# Changing a nanobody against a bacterial antitoxin

The target is a bacterial antitoxin, or possibly one domain of it: MMNNFYYWLQRELEQELSKVYKKIHRTAIFRDRFYIWFLNNEDSISIPLNVMKSIYDNGKSIKELSSLIDDAYLARIKK

The starting binder is a nanobody, numbered sequentially along its chain: QVQLVESGGGLVQPGGSLRLSCAASGFTFSDYRMGWFRQDPGKEREFVAALSSSGRAAAYADSVKGRFTISRDNAKNTLYLQMNNPKPEDTAVYYCARYKYRGDPRDPDNVAYWGQGTQVTVSS

This is the structural model for those sequences.
């Protein structure tokens, strides 16, 4: 029961995201953040785990998650 | 079929303002990062601005920061570029762009679809 969130993050979510992003290089959990690498080690974003938990608890919306990913990605490409 | 139709271009005086619109159809607009590029005759397309699918995060070319604002209305499937304090150097054809799902927004090779363009002319 308590593992359902981490199971979703580690086993199910990458498959769901790959339907949207074509390819996910890898994911990881580190220091209370969920990391996603898209093409290679330079093409990445991270999202706080508490935000991921909120998505999980509120229906696991891939659309909402994809929107947050795009926000984070674009914010990293400043200037 | 993806369609991007720009409007709102025209002649503007320096120090004035102009608002460009891009009407999108043929895809789920709210799923995609969008942007504006511009092109002078005989030159390559130049990045102007990009906006995340939600509209919450934006990136701008240094030459337009503080003067131009990109925005979107996902309910109306429309992207905007507010051009304040335009300068003669801003004279160009402006293109609406739908990006591929990731990549550097400043690189035109990461654009999947282009609009037909709208001319903006800033008088000197």

All structures and binding outcomes here are predictions, with no experimental measurement behind them.

## A50Y and L51V

The binder's A50 and L51, in CDR2, only graze the target's L74. What do you predict for target engagement with A50Y and L51V?

Probably much weaker engagement. The mutant has no reliably modelled position on the target. Tyrosine may be too bulky here, but the two changes cannot be judged separately. The starting design remains the running best.

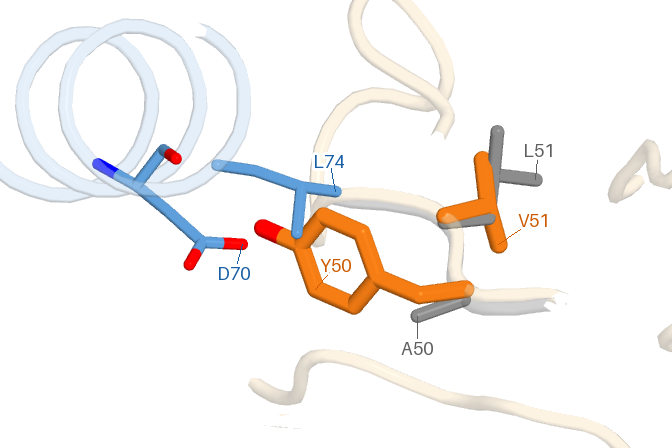
A50Y and L51V, overlaid on the earlier pose near target D70 and L74, with old side chains gray, new ones orange and target residues blue. In every panel, a dashed line is a polar contact in that particular model; a bond that most other predictions lack is treated as absent in the text.

## G103F and D104R

In CDR3, the binder's G103 brushes target Y73, and its D104 brushes target I77. Would G103F and D104R leave it binding any differently from the running best?

Yes, it is predicted to bind more strongly. F103 packs against target Y21 and L39, and R104 makes a backbone hydrogen bond with target Y73. The binder's R102 now packs on target V20 and pairs with its backbone, while binder R33 gains packing on target D70. CDR3 appears to grip a wider surface, though neither change can be credited alone. Both are carried forward.

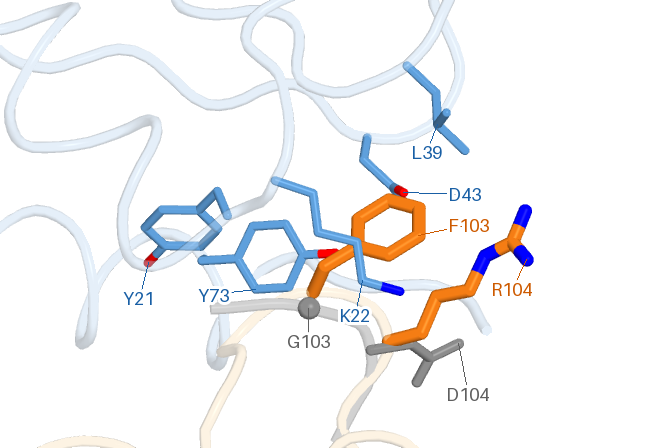
G103F and D104R, with the old binder overlaid on the new pose, near target Y21, L39 and Y73.

## S53T

The binder's S53, in CDR2, makes a backbone hydrogen bond with D70 on a target helix. Is predicted binding lower or higher after S53T?

Higher. T53 keeps that bond and adds hydrogen bonds to target S67 and D70, although binder R33 loses its packing on D70. Threonine's branched side chain may hold the hydroxyl in a better position against this polar helix face. The change joins the running best.

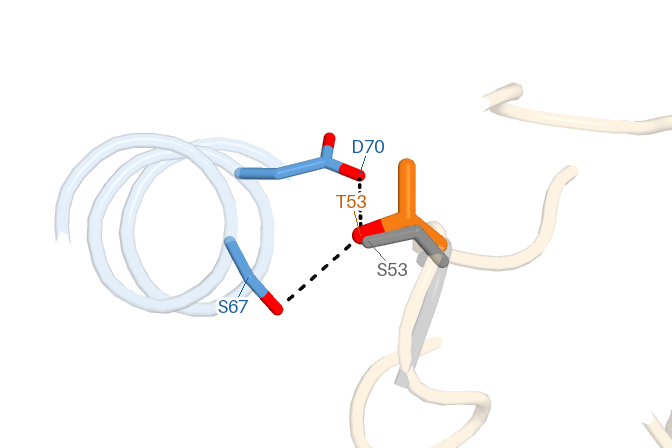
S53T beside target S67 and D70.

## D31W

In CDR1, the binder's D31 forms a salt bridge with target K63. Which direction does the predicted affinity move with D31W?

It stays about where it was. W31 packs on K63, so contact between the ring and the lysine's carbon chain may make up for the lost charge pair. Elsewhere, binder R104 comes close to the similarly charged target K79. D31 is retained.

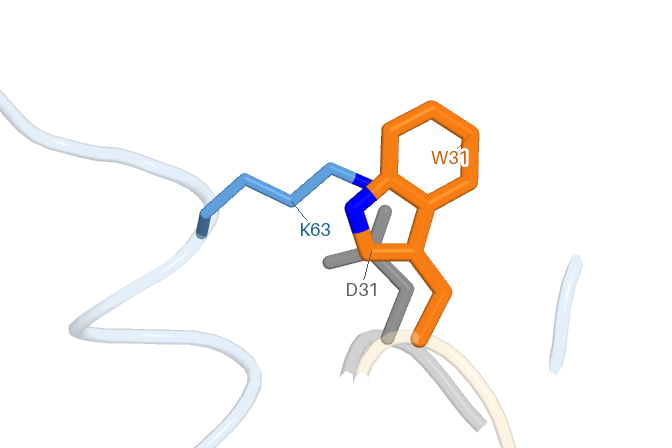
D31W beside target K63.

## R56G

The binder's R56, in CDR2, packs against target D71 and forms a salt bridge with it. What do you predict for engagement with R56G?

Probably little change. G56 hardly reaches D71, and binder R104 again lies near target K79. The salt bridge seems dispensable, perhaps because the binder's S52 and S54 already offer D71 hydrogen bonds. The running best keeps R56.

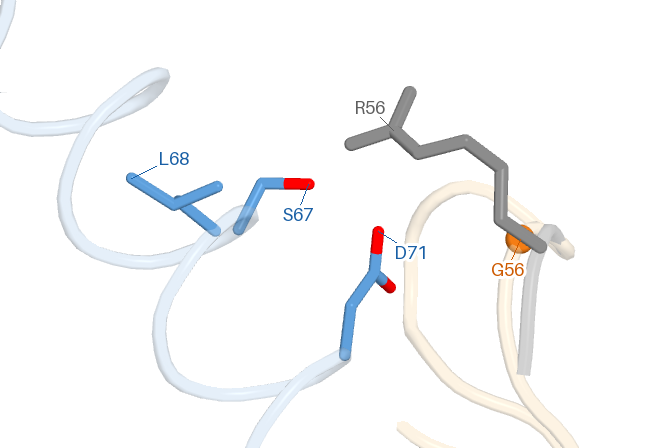
R56G near target S67, L68 and D71.

## R104L

The binder's R104 makes a backbone hydrogen bond with target Y73. Would R104L make binding any different from that of the running best?

Yes, the prediction is stronger binding. L104 preserves the bond and packs against target K79, while binder R56 gains a hydrogen bond to target S67. Leucine can rest on the lysine's carbon chain without bringing another positive charge near it, which plausibly explains the gain. R104L is carried forward.

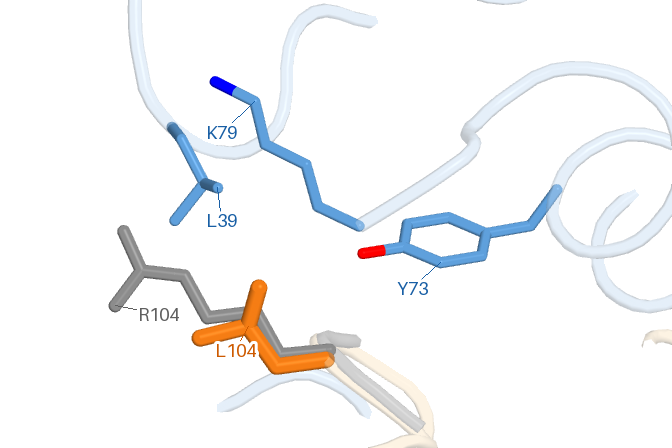
R104L near target L39, Y73 and K79.

## D31W, with L104 in place

The binder's D31 still forms its salt bridge with target K63. In this background, is predicted binding lower or higher after D31W?

Neither; it is essentially the same. Tryptophan again packs on K63. The repeat suggests that a charge pair and an aromatic contact serve about equally well here, with either arginine or leucine at binder position 104. D31 stays.

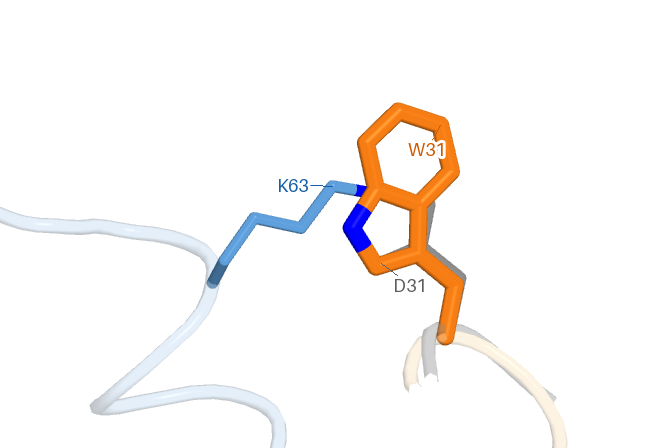
D31W and target K63 in the binder carrying L104.

## L104M

The binder's L104 packs on target K79 and makes a backbone hydrogen bond with target Y73. Which way does the computed affinity move with L104M?

It stays put. M104 reproduces both contacts, suggesting that nonpolar character matters more here than leucine's exact shape. The running best keeps leucine.

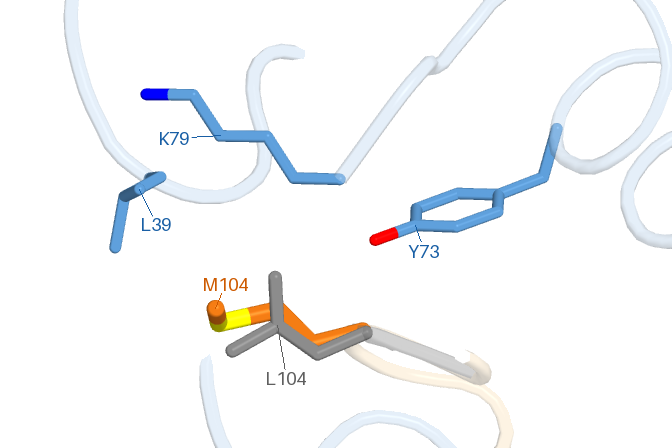
L104M near target L39, Y73 and K79.

## S52R and P105R

The binder's S52, in CDR2, packs against target D70 and D71 and hydrogen-bonds to D71. Its P105, in CDR3, rests on target L74. What do you predict for engagement with S52R and P105R?

Probably far weaker engagement. No dependable bound arrangement emerges. Although arginine complements aspartate in charge, it may not fit in the serine's space, and replacing proline could loosen CDR3 and forfeit a nonpolar contact. Either or both could be responsible, and neither is kept.

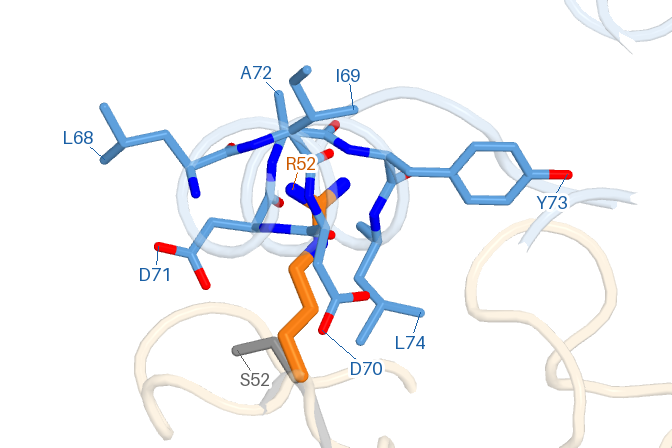
S52R, overlaid on the earlier pose, near target D70, D71 and L74.

## S52R and A57W

Like the binder's S52, its CDR2 neighbor A57 lies against target D71. Would S52R and A57W leave binding any different from that of the running best?

Yes, it is predicted to be much weaker. Where this mutant sits on the target is uncertain. Two large side chains probably crowd a close approach to the helix. S52R is shared with the previous mutant, which makes it a suspect without isolating its effect. The running best is unchanged.

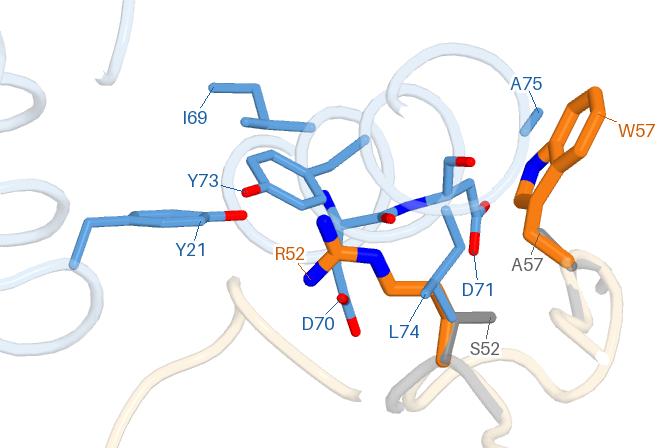
S52R and A57W, overlaid on the earlier pose, near target D70, D71, L74 and A75.

## R56Y

The binder's R56 now hydrogen-bonds to target S67, besides its packing and salt bridge with target D71. Is modelled binding lower or higher after R56Y?

Neither; it is much the same. Y56 makes only glancing contact with D71. Since tyrosine is tolerated as well as glycine was, this position probably has room to spare and contributes little. R56 stays.

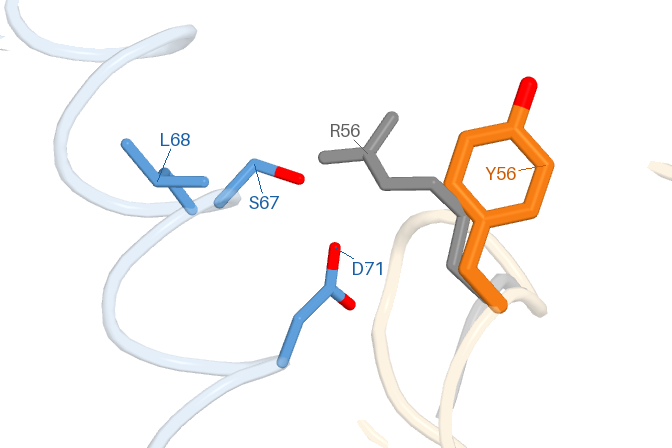
R56Y near target S67, L68 and D71.

## R56L

The binder's R56 again starts in contact with target S67 and D71. Which direction does the predicted affinity move with R56L?

Nowhere to speak of. L56 scarcely meets D71. With tiny, aromatic and aliphatic replacements all accepted, arginine's contacts here appear optional. The running best stays as it is.

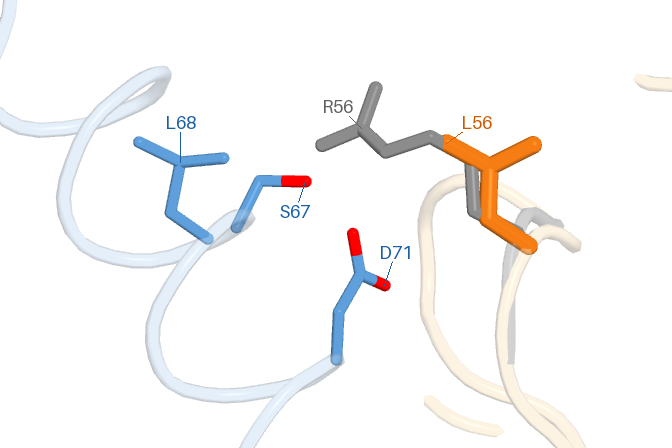
R56L near target S67, L68 and D71.

## A59G and R102K

The binder's A59, in CDR2, lightly touches target L74. Its R102, in CDR3, packs on target V20, Y21 and D70, pairs backbone to backbone with V20, and hydrogen-bonds to target S66, including its backbone. What do you predict for engagement with A59G and R102K?

Probably much weaker engagement. The mutant cannot be placed on the target with confidence. Lysine keeps the charge but lacks arginine's flat group of hydrogen-bond donors, and glycine may make the backbone too flexible. R102's extensive contacts make its loss the likelier cause, but it is not tested alone. Both changes are dropped.

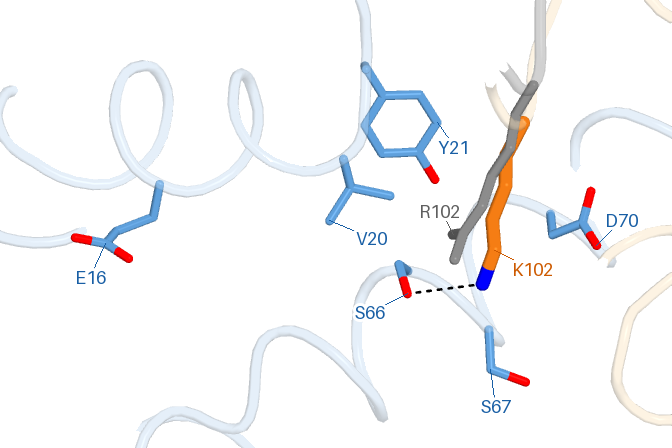
R102K near target V20, Y21, S66 and D70.

## F103Y

The binder's F103 packs against Y21 and L39 in the target's loops. Would F103Y leave it binding any differently from the running best?

No, it is expected to bind about equally well. Y103 packs on the same residues, and its added hydroxyl apparently finds no useful partner. F103 remains for the next mutant.

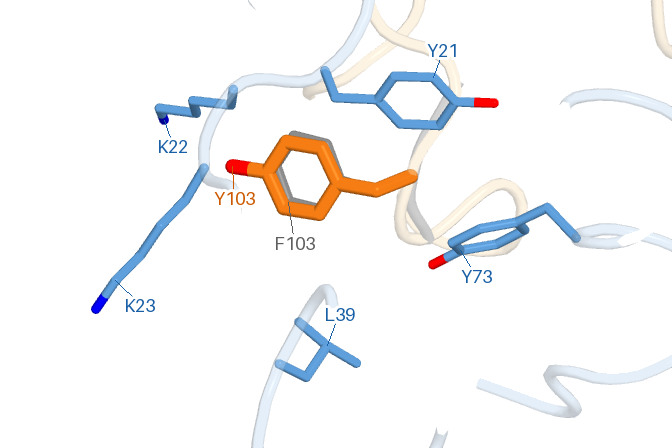
F103Y near target Y21, K22, K23 and L39.

## F103E

The binder's F103 still lies against target Y21 and L39. Is predicted binding lower or higher after F103E?

Higher. E103 keeps that packing, adds packing on target K22, and hydrogen-bonds to the backbone of target K22 and K23. Glutamate probably suits the site because its carbon chain covers the nonpolar surface while its carboxylate accepts backbone hydrogen bonds in a lysine-rich loop.

Other binder residues gain contacts too: Y101 with target Y21, L104 with target L39, and N110 through a hydrogen bond to target K22. These seem to outweigh the hydrogen bonds lost from the binder's T53 side chain to target D70, from binder R56 to target S67, and from binder R102 to the backbone of target S66. F103E joins the running best.

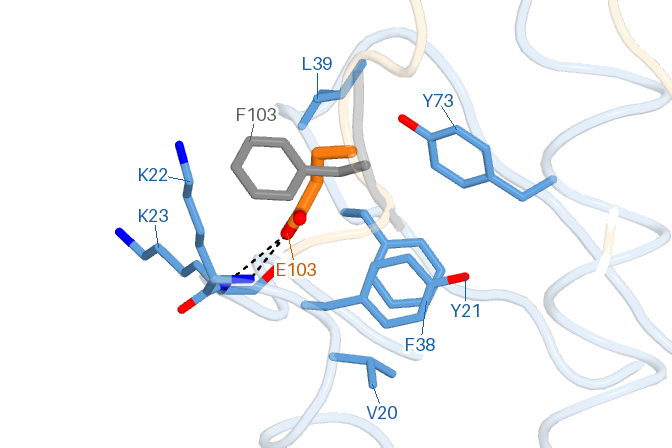
F103E near target Y21, K22, K23 and L39.

## S52W

The binder's S52 sits against target D70 and D71, with a hydrogen bond to D71. Which direction does the computed affinity move with S52W?

Sharply downward. No convincing complex is modelled, and this time the change at position 52 stands alone. Tryptophan probably cannot fit where serine's small hydroxyl meets the helix, a reading consistent with both S52R mutants. S52 is retained.

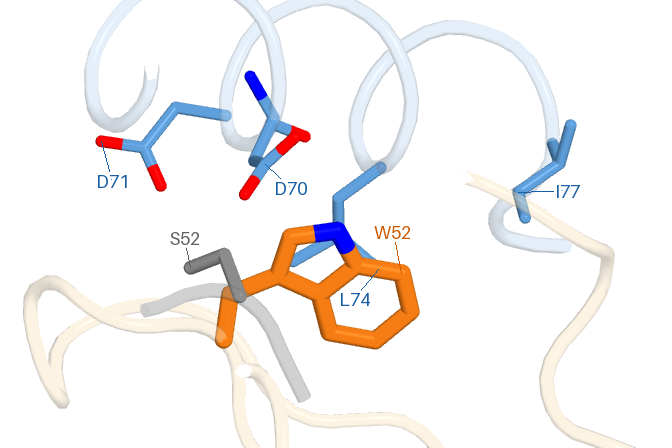
S52W near target D70, D71, L74 and I77.

## L104F

The binder's L104 packs on target L39 and K79 and makes a backbone hydrogen bond with target Y73. What do you predict for engagement with L104F?

Probably no real change. F104 keeps these contacts, and binder D31 gains packing on target K63. Like methionine, phenylalanine seems to supply the nonpolar surface needed without improving on leucine. L104 stays.

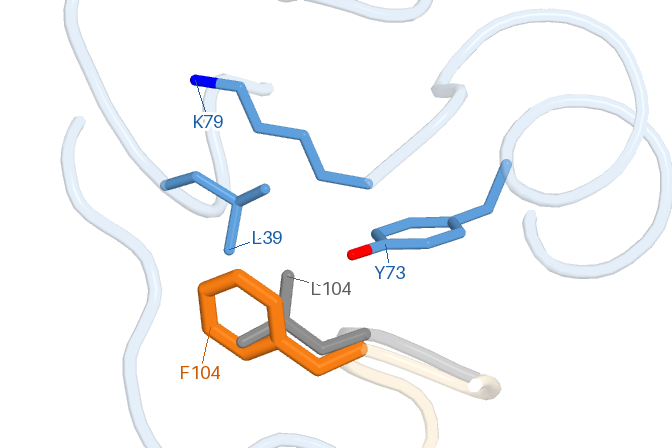
L104F near target L39, Y73 and K79.

## The overall best design

The best design carries S53T, G103E and D104L relative to the start. It is predicted to bind far more strongly, with a confidently modelled interface.

Its sequence is: QVQLVESGGGLVQPGGSLRLSCAASGFTFSDYRMGWFRQDPGKEREFVAALSTSGRAAAYADSVKGRFTISRDNAKNTLYLQMNNPKPEDTAVYYCARYKYRELPRDPDNVAYWGQGTQVTVSS

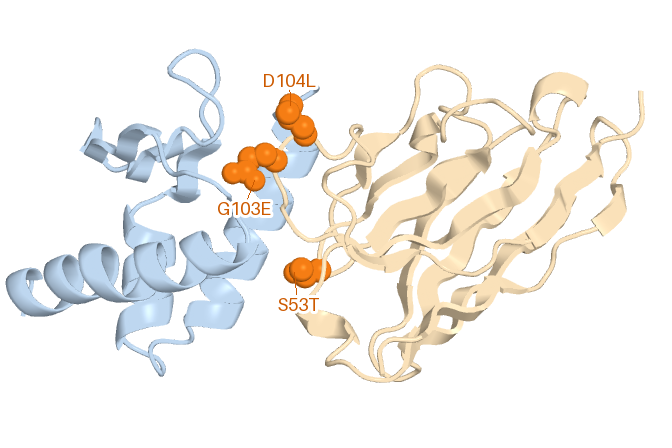
The final complex, with the target pale blue, the binder pale orange, and side chains that differ from the start as orange spheres.

## What this target wants from a binder

Against the target helix bearing S67, D70, D71 and L74, the predictions favor small polar side chains: serine at binder position 52 and threonine at 53. The binder's S54 adds a hydrogen bond to D71 and its R33 a salt bridge to D70, though neither is varied.

In CDR3, they favor glutamate at 103, reaching the backbone of target K22 and K23, and a nonpolar residue at 104, against target L39 and K79. Leucine, methionine and phenylalanine fare alike there, and leucine does better than arginine. The binder's R102, which spans target V20, Y21, S66 and D70, looks worth preserving. Binder positions 31 and 56 tolerate every replacement tried, without predicted benefit.

The predictions argue against bulk at binder position 52 and positive charge at 104. They also suggest caution at 50, 51, 57, 59, 102 and 105, where changes accompany large predicted losses but are only tested in pairs.